The target is a Uma2 family endonuclease from a Chloroflexia bacterium.

Target sequence: MMATTTTLMTARDLELMPDDGYRYELMRGVLKKMPPTAAPHLIVSGRLIGYLNQYLEEHDLGDAGGEGRLIFENDPGVVLSPDVAVLFVEQLPELSTSGLMRVVPPLVAEVISPANRPTAIEEKVRVYLRAGVKLVWVVDTDQRMIRVRTADGGDRLLTERDELPGEDVFPEFRVELRRVFRRMLQFGRKV

Starting minibinder sequence: NEEEIRELREQIKMIEEQMKLLYEIYRDYKNSGGNSPEFVEMARRLLRERSEELIQTKKELKELQ

Backbone model:
């Protein structure tokens, strides 16, 4: 790696980083410092995890969580930390109890804000889908919309009048967007 | 040409941002008393390599202007 791309970080380089209290991602060797989680991201991510876990527990399928660091490529490194990820029960034995995880979730969600650049989000979505993620939700808390992307090329934009479907990945899973985004207009109100 | 100049300027900006971020992490680590040889060597290597890349990319941009 002494040629034109030897300056790009690897997933191993990221593992050597000190714990300074910040979260970092790698997009093809480029280090990204993740911004602090804002209240709309925190709340909407938590709601989605809750709805998913209710379904997953009922069907004994797996678990949903957030902020796990997933390795998609080692060199140059692609290491992403989706706001929401589902892991199926059969994937649990593959999980490290520490550090970075090498697993492909059936679903990830990215919760975005107006500060997120559309091209950066699209790049992540393409990484997820290429790696084998079946269902990607891009959640816009400001517009109160969810874009649903699927591995077979599906691309739908949902509004508060719609329900969020689980597609073939989570049969019969449905959640009203108005419940996902409830009380969002109250955020930032002085008390 | 205009597109190539734009691409080189974007590359320079990316390299400078990466170097700044890596240096800040390294500085804060040392200020906190950190002493991991693996991290120190990795940080120094990446900063050196990025600096060399920055010099070369700036040279290429200058040749087009």

All structures and outcomes here are computed predictions, not measurements.

What happens when the binder takes L21->R and I25->F in helix 1 and E49->D in helix 2?

Prediction: This mutant is predicted to destabilize the complex greatly, so the starting design remains the current lead. Originally, binder L21 rests against target L31 and K33, I25 against target M17, P18 and Y24, and E49 against target T7. The mutant cannot be placed reliably. Added charge and bulk may suit the largely nonpolar patch under helix 1 poorly.

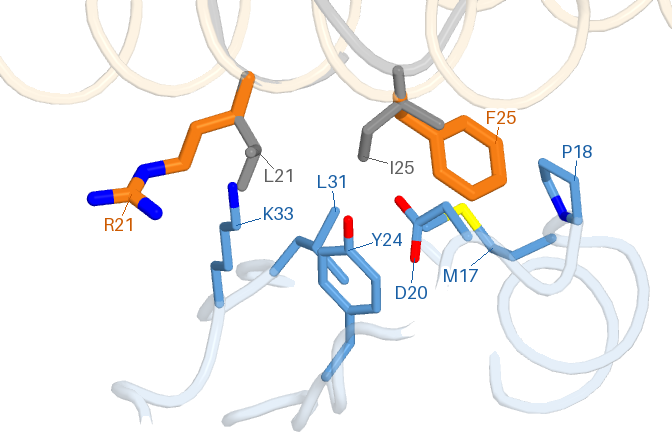
L21->R and I25->F overlaid on the earlier pose near target M17, P18, Y24, L31 and K33, with old side chains gray, new ones orange and target residues blue. Throughout, dashed lines are the polar contacts of just the one model drawn; the text goes by what most predictions agree on, which may be fewer bonds.

What about Q11->K in helix 1 with V40->K in helix 2?

Prediction: Stability is expected to stay about the same, and neither substitution is kept. Neither original residue has a lasting contact. Binder K11 only grazes target T4 and T6, while K40 stays out of the interface.

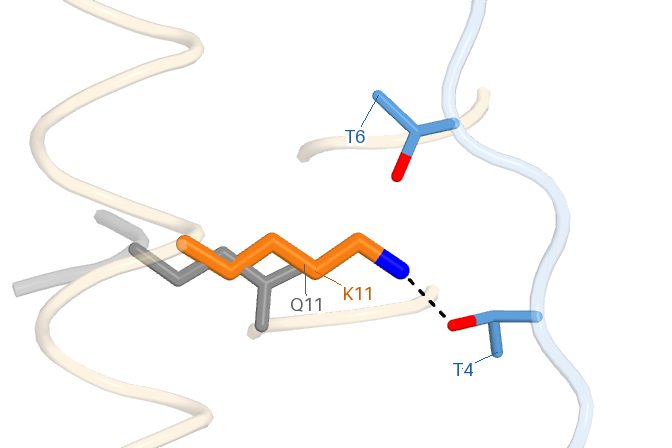
Q11->K beside target T4 and T6.

How does Q11->K fare with K20->A, also in helix 1?

Prediction: The pair is predicted to stabilize the complex, and this mutant becomes the current lead. Neither position engages the target consistently before or after, so contacts do not explain the gain. Alanine may favor the helix, but K20->A is not tested alone.

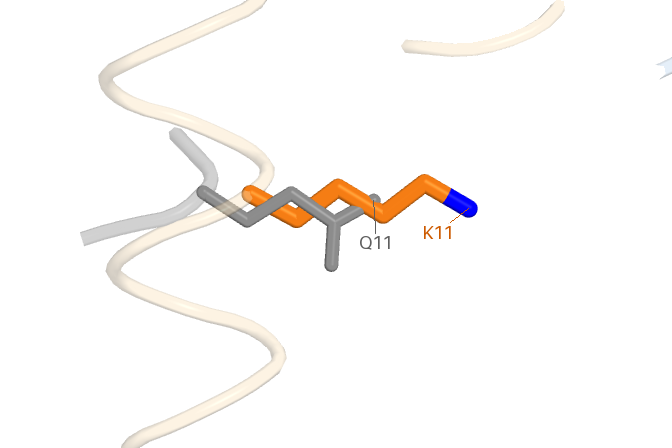
Q11->K, with no target residue close enough to draw.

What follows from Y29->H in helix 1 with E49->L and E53->D in helix 2?

Prediction: Modelled stability hardly changes, and the current lead stays. Binder H29 keeps the tyrosine's contact with target P18, and position 49 still brushes target T7. The shorter D53 loses a hydrogen bond to that threonine, while binder L46 gains contact with it, perhaps compensating.

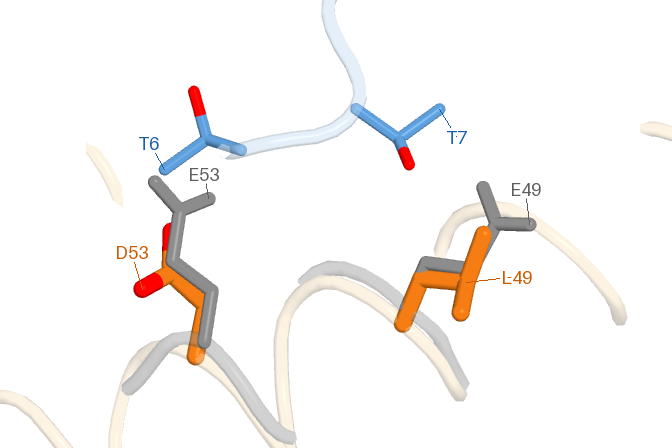
E53->D and E49->L near target T6 and T7.

How does the complex respond to Q18->F and I25->L in helix 1 plus R50->Q in helix 2?

Prediction: Strong destabilization is predicted, and the mutant is dropped. In the current lead, Q18 and R50 hydrogen-bond to the target backbone at L31 and T7 respectively, and I25 sits against target M17, P18 and Y24. No dependable arrangement emerges for the mutant. Phenylalanine cannot make glutamine's hydrogen bond, though any of the substitutions could contribute.

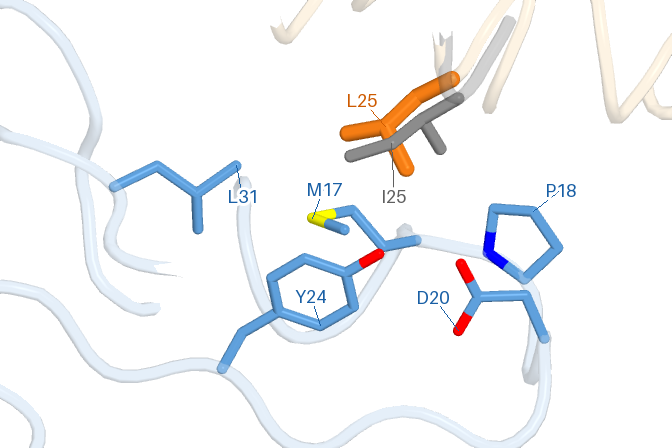
I25->L among target M17, P18, D20, Y24 and L31.

What do M42->K and E49->L do in helix 2?

Prediction: They are predicted to destabilize the complex severely and are discarded. Binder M42 lies against target D13 and L16, and E49 skims target T7; the mutant's placement is uncertain. Since E49->L was tolerated earlier, the likelier cause is the charge that K42 would bring beside target L16.

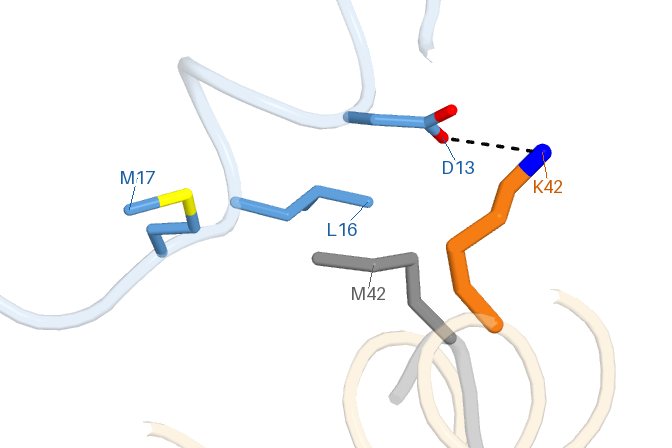
M42->K near target D13, L16 and M17.

What if helix 2 carries R45->H and E49->K?

Prediction: The complex is predicted to be about as stable as before, so the current lead stands. Binder R45's salt bridge to target D13 disappears, as does binder L46's contact with target M9, while K49 lightly touches target T5 and T7. The salt bridge appears dispensable here.

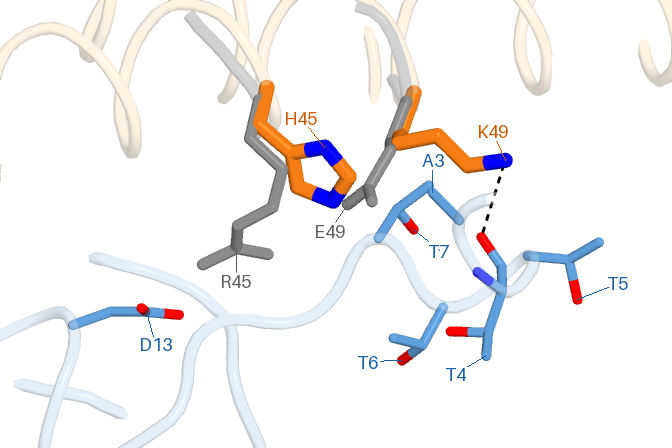
E49->K and R45->H with target A3 through T7 and D13.

What comes of L21->E in helix 1 with E38->Q and F39->L in helix 2?

Prediction: The combination is expected to destabilize the complex sharply and is not kept. Beforehand, binder L21 meets target L31 and K33, E38 meets target L16, and F39 covers target M17 and P18. The new contacts cannot be read with confidence. A charge at 21 or a smaller side chain at 39 could weaken nonpolar packing.

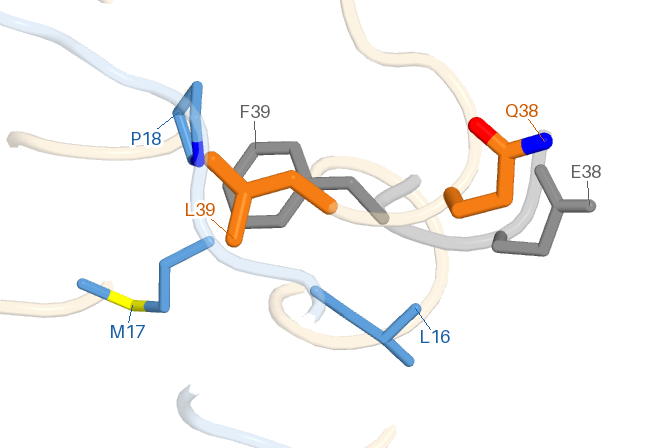
F39->L and E38->Q overlaid on the earlier pose beside target L16, M17 and P18.

How do two tyrosines fare, L21->Y in helix 1 and F39->Y in helix 2?

Prediction: A large destabilization is predicted, leaving the current lead in place. The original side chains cover target L31 and K33, and M17 and P18, respectively, whereas the mutant has no trustworthy fit. These sites may lack room for a ring at 21 or a hydroxyl at 39.

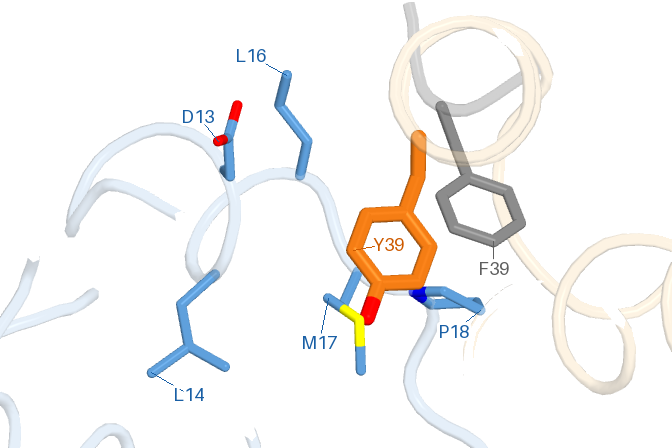
F39->Y overlaid on the earlier pose near target D13, L14, L16, M17 and P18.

What is the effect of E38->F, R45->H and E49->Y, all in helix 2?

Prediction: Together they are predicted to destabilize the complex greatly, and none is retained. The old residues reach target L16, D13 and, marginally, T7; where the new ones sit is unresolved. R45->H was tolerated before, which casts suspicion on the bulky aromatics or on the combination.

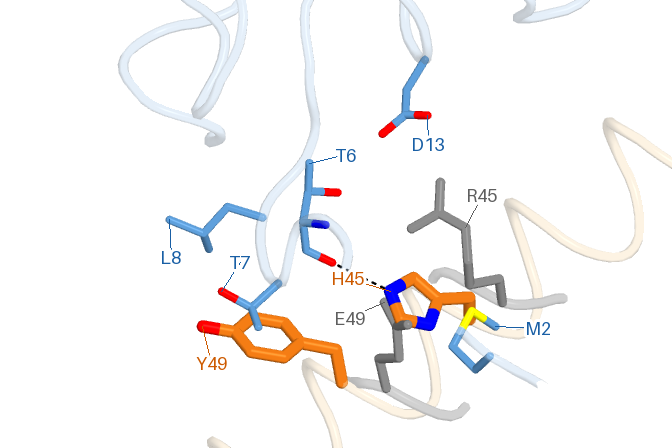
E49->Y and R45->H with target M2, T6, T7, L8 and D13.

What happens with E4->R in helix 1 plus L46->F and R50->F in helix 2?

Prediction: These substitutions are predicted to stabilize the complex, and all enter the current lead. Where binder L46 met only target M9, F46 spans target T7, L8, M9 and D13. F50 gives up arginine's hydrogen bond to the backbone of target T7 but still leans on that residue. Binder M14 gains target T5, and position 4 remains outside the interface. The broader aromatic packing plausibly helps, although no substitution is isolated.

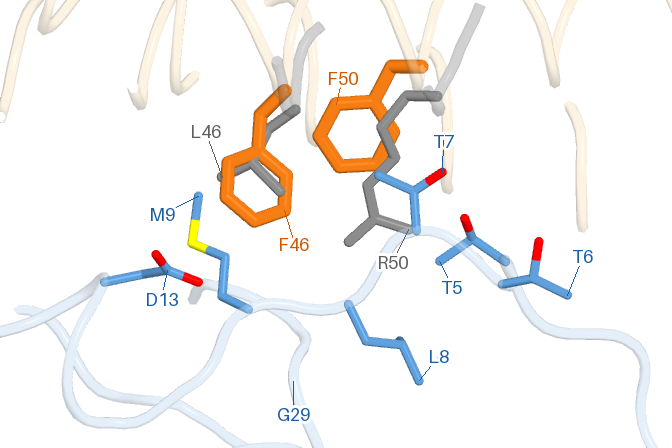
L46->F and R50->F with target T5 through M9, D13 and G29.

Where do E38->M and E53->Y in helix 2 leave the complex?

Prediction: It is predicted to be strongly destabilized, so the mutant is set aside. Position 38 keeps its contact with target L16. In the current lead, E53 hydrogen-bonds to target T5, T6 and T7; Y53 merely rests against target T4 and T7, and binder M14 loses target T5. The lost bonds are a likely cause. E53->D was tolerated earlier, but the glutamate then reached only target T7.

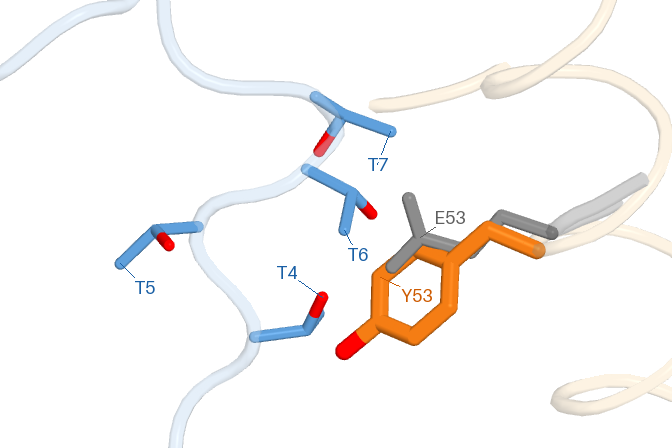
E53->Y beside target T4 through T7.

How about L21->I and L22->A in helix 1 with E53->Q in helix 2?

Prediction: This set is expected to destabilize the complex severely and is not adopted. Binder L21's packing against target L31 and K33 gives way to glancing contact with target Y24 and L31, and A22 no longer reaches target M9. Q53 hydrogen-bonds only to target T7. Binder M14, I25 and F46 lose target T5, M17 and L8 respectively. A new salt bridge from binder E24 to target K33 and a hydrogen bond from E49 to target T7 apparently cannot compensate.

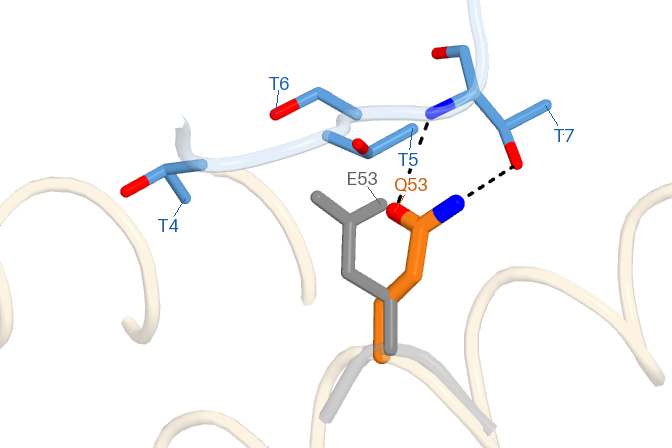
E53->Q beside target T4 through T7.

What results from L22->W in helix 1 and F50->M in helix 2?

Prediction: The pair is predicted to destabilize the complex, and the current lead holds. W22 extends leucine's contact with target M9 to M17 and L31, but M50 lets go of target T7. Binder I25 loses target P18, F46 loses target L8, and E53 loses its bond to the backbone of target T7. Binder E24 gains a salt bridge to target K33, and E49 settles against target T7. The new contacts seem to come at the expense of the existing fit.

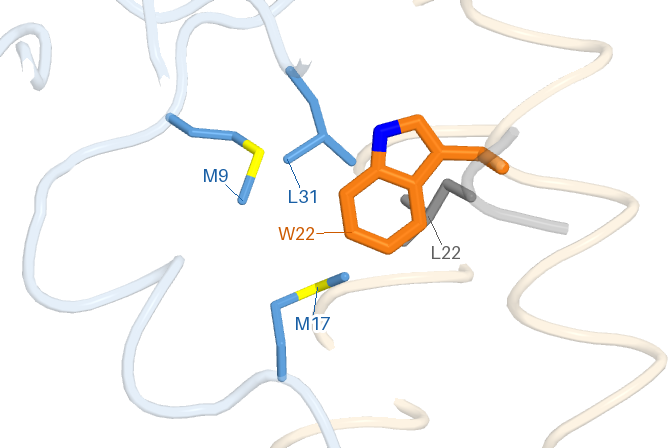
L22->W among target M9, M17 and L31.

What do V40->I and L54->A in helix 2 bring?

Prediction: Computed stability is essentially unchanged, and neither is carried forward. Both positions lack lasting target contacts before and after, consistent with that result.

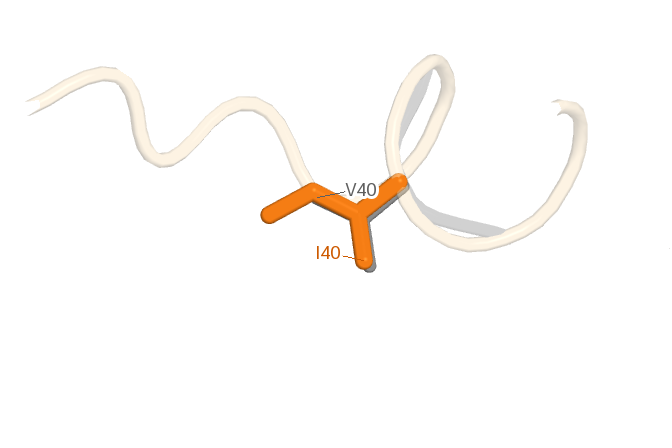
V40->I, with no target residue close enough to draw.

How does the binder fare with E38->K and E41->A in helix 2?

Prediction: Little change in stability is expected, so the current lead stays. K38 lies against target L16 as glutamate did, suggesting that this contact needs no negative charge. Position 41 stays clear of the target.

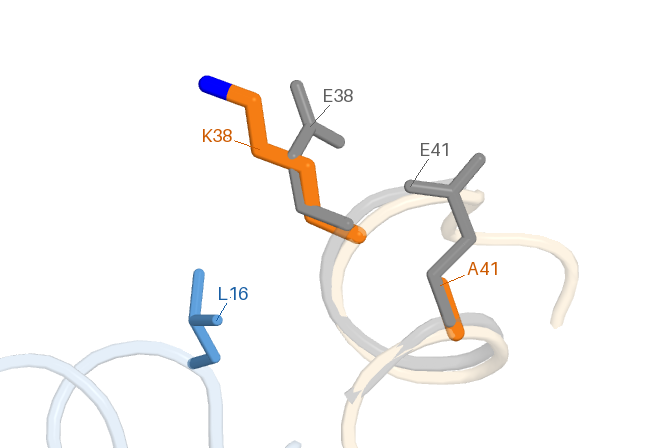
E38->K and E41->A with target L16.

What if I15->L in helix 1 accompanies E41->A in helix 2?

Prediction: The predicted effect on stability is neutral, and the mutant is not kept. L15 turns a faint touch on target T5 into closer packing, apparently to little benefit, while position 41 again makes no lasting contact.

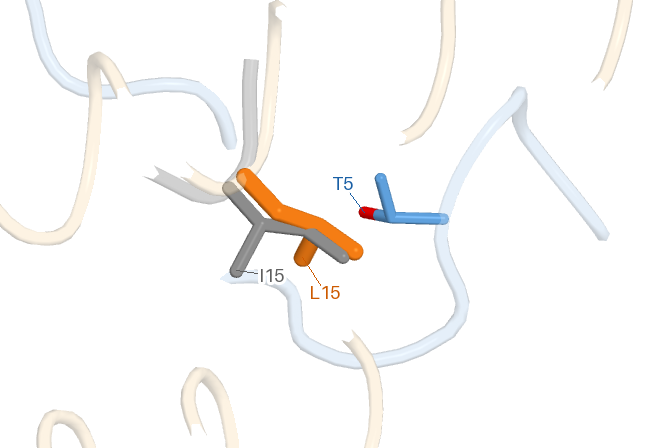
I15->L beside target T5.

The best design overall carries E4->R, Q11->K, K20->A, L46->F and R50->F, which together are predicted to stabilize the complex greatly relative to the start.

Final sequence: NEERIRELREKIKMIEEQMALLYEIYRDYKNSGGNSPEFVEMARRFLREFSEELIQTKKELKELQ

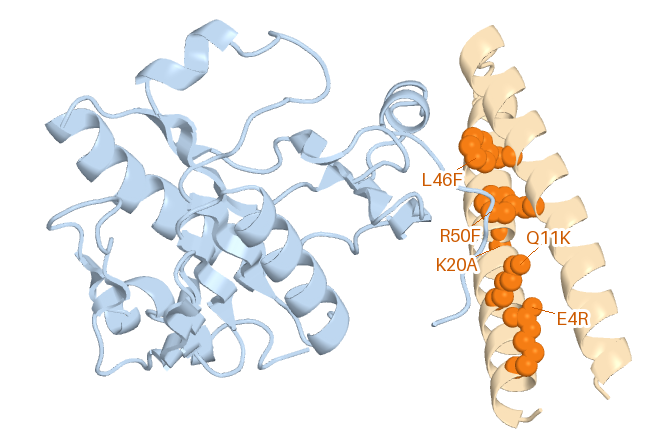
The whole final complex, with the target pale blue, the binder pale orange and side chains that differ from the start as orange spheres.

Against this target, the predictions favor a closely fitted nonpolar surface. Binder L21, L22, I25, F39 and M42 cover target M9, L16, M17, P18, Y24 and L31, while phenylalanines at 46 and 50, favored as a pair, meet the target around T7. Hydrogen bonds flank this surface, from binder Q18 to the backbone of target L31 and from a glutamate at 53 to target T5, T6 and T7. Binder positions 29, 38, 45 and 49 tolerate some substitutions, including loss of the salt bridge to target D13.

The predictions disfavor mutants that put charge at binder 21 or 42, reshape the side chains at 21, 22, 25 or 39, place aromatics at 18 or at both 38 and 49, or replace E53 once it bonds along the target's threonines. Because every mutant combines substitutions, these preferences for individual positions remain inferences.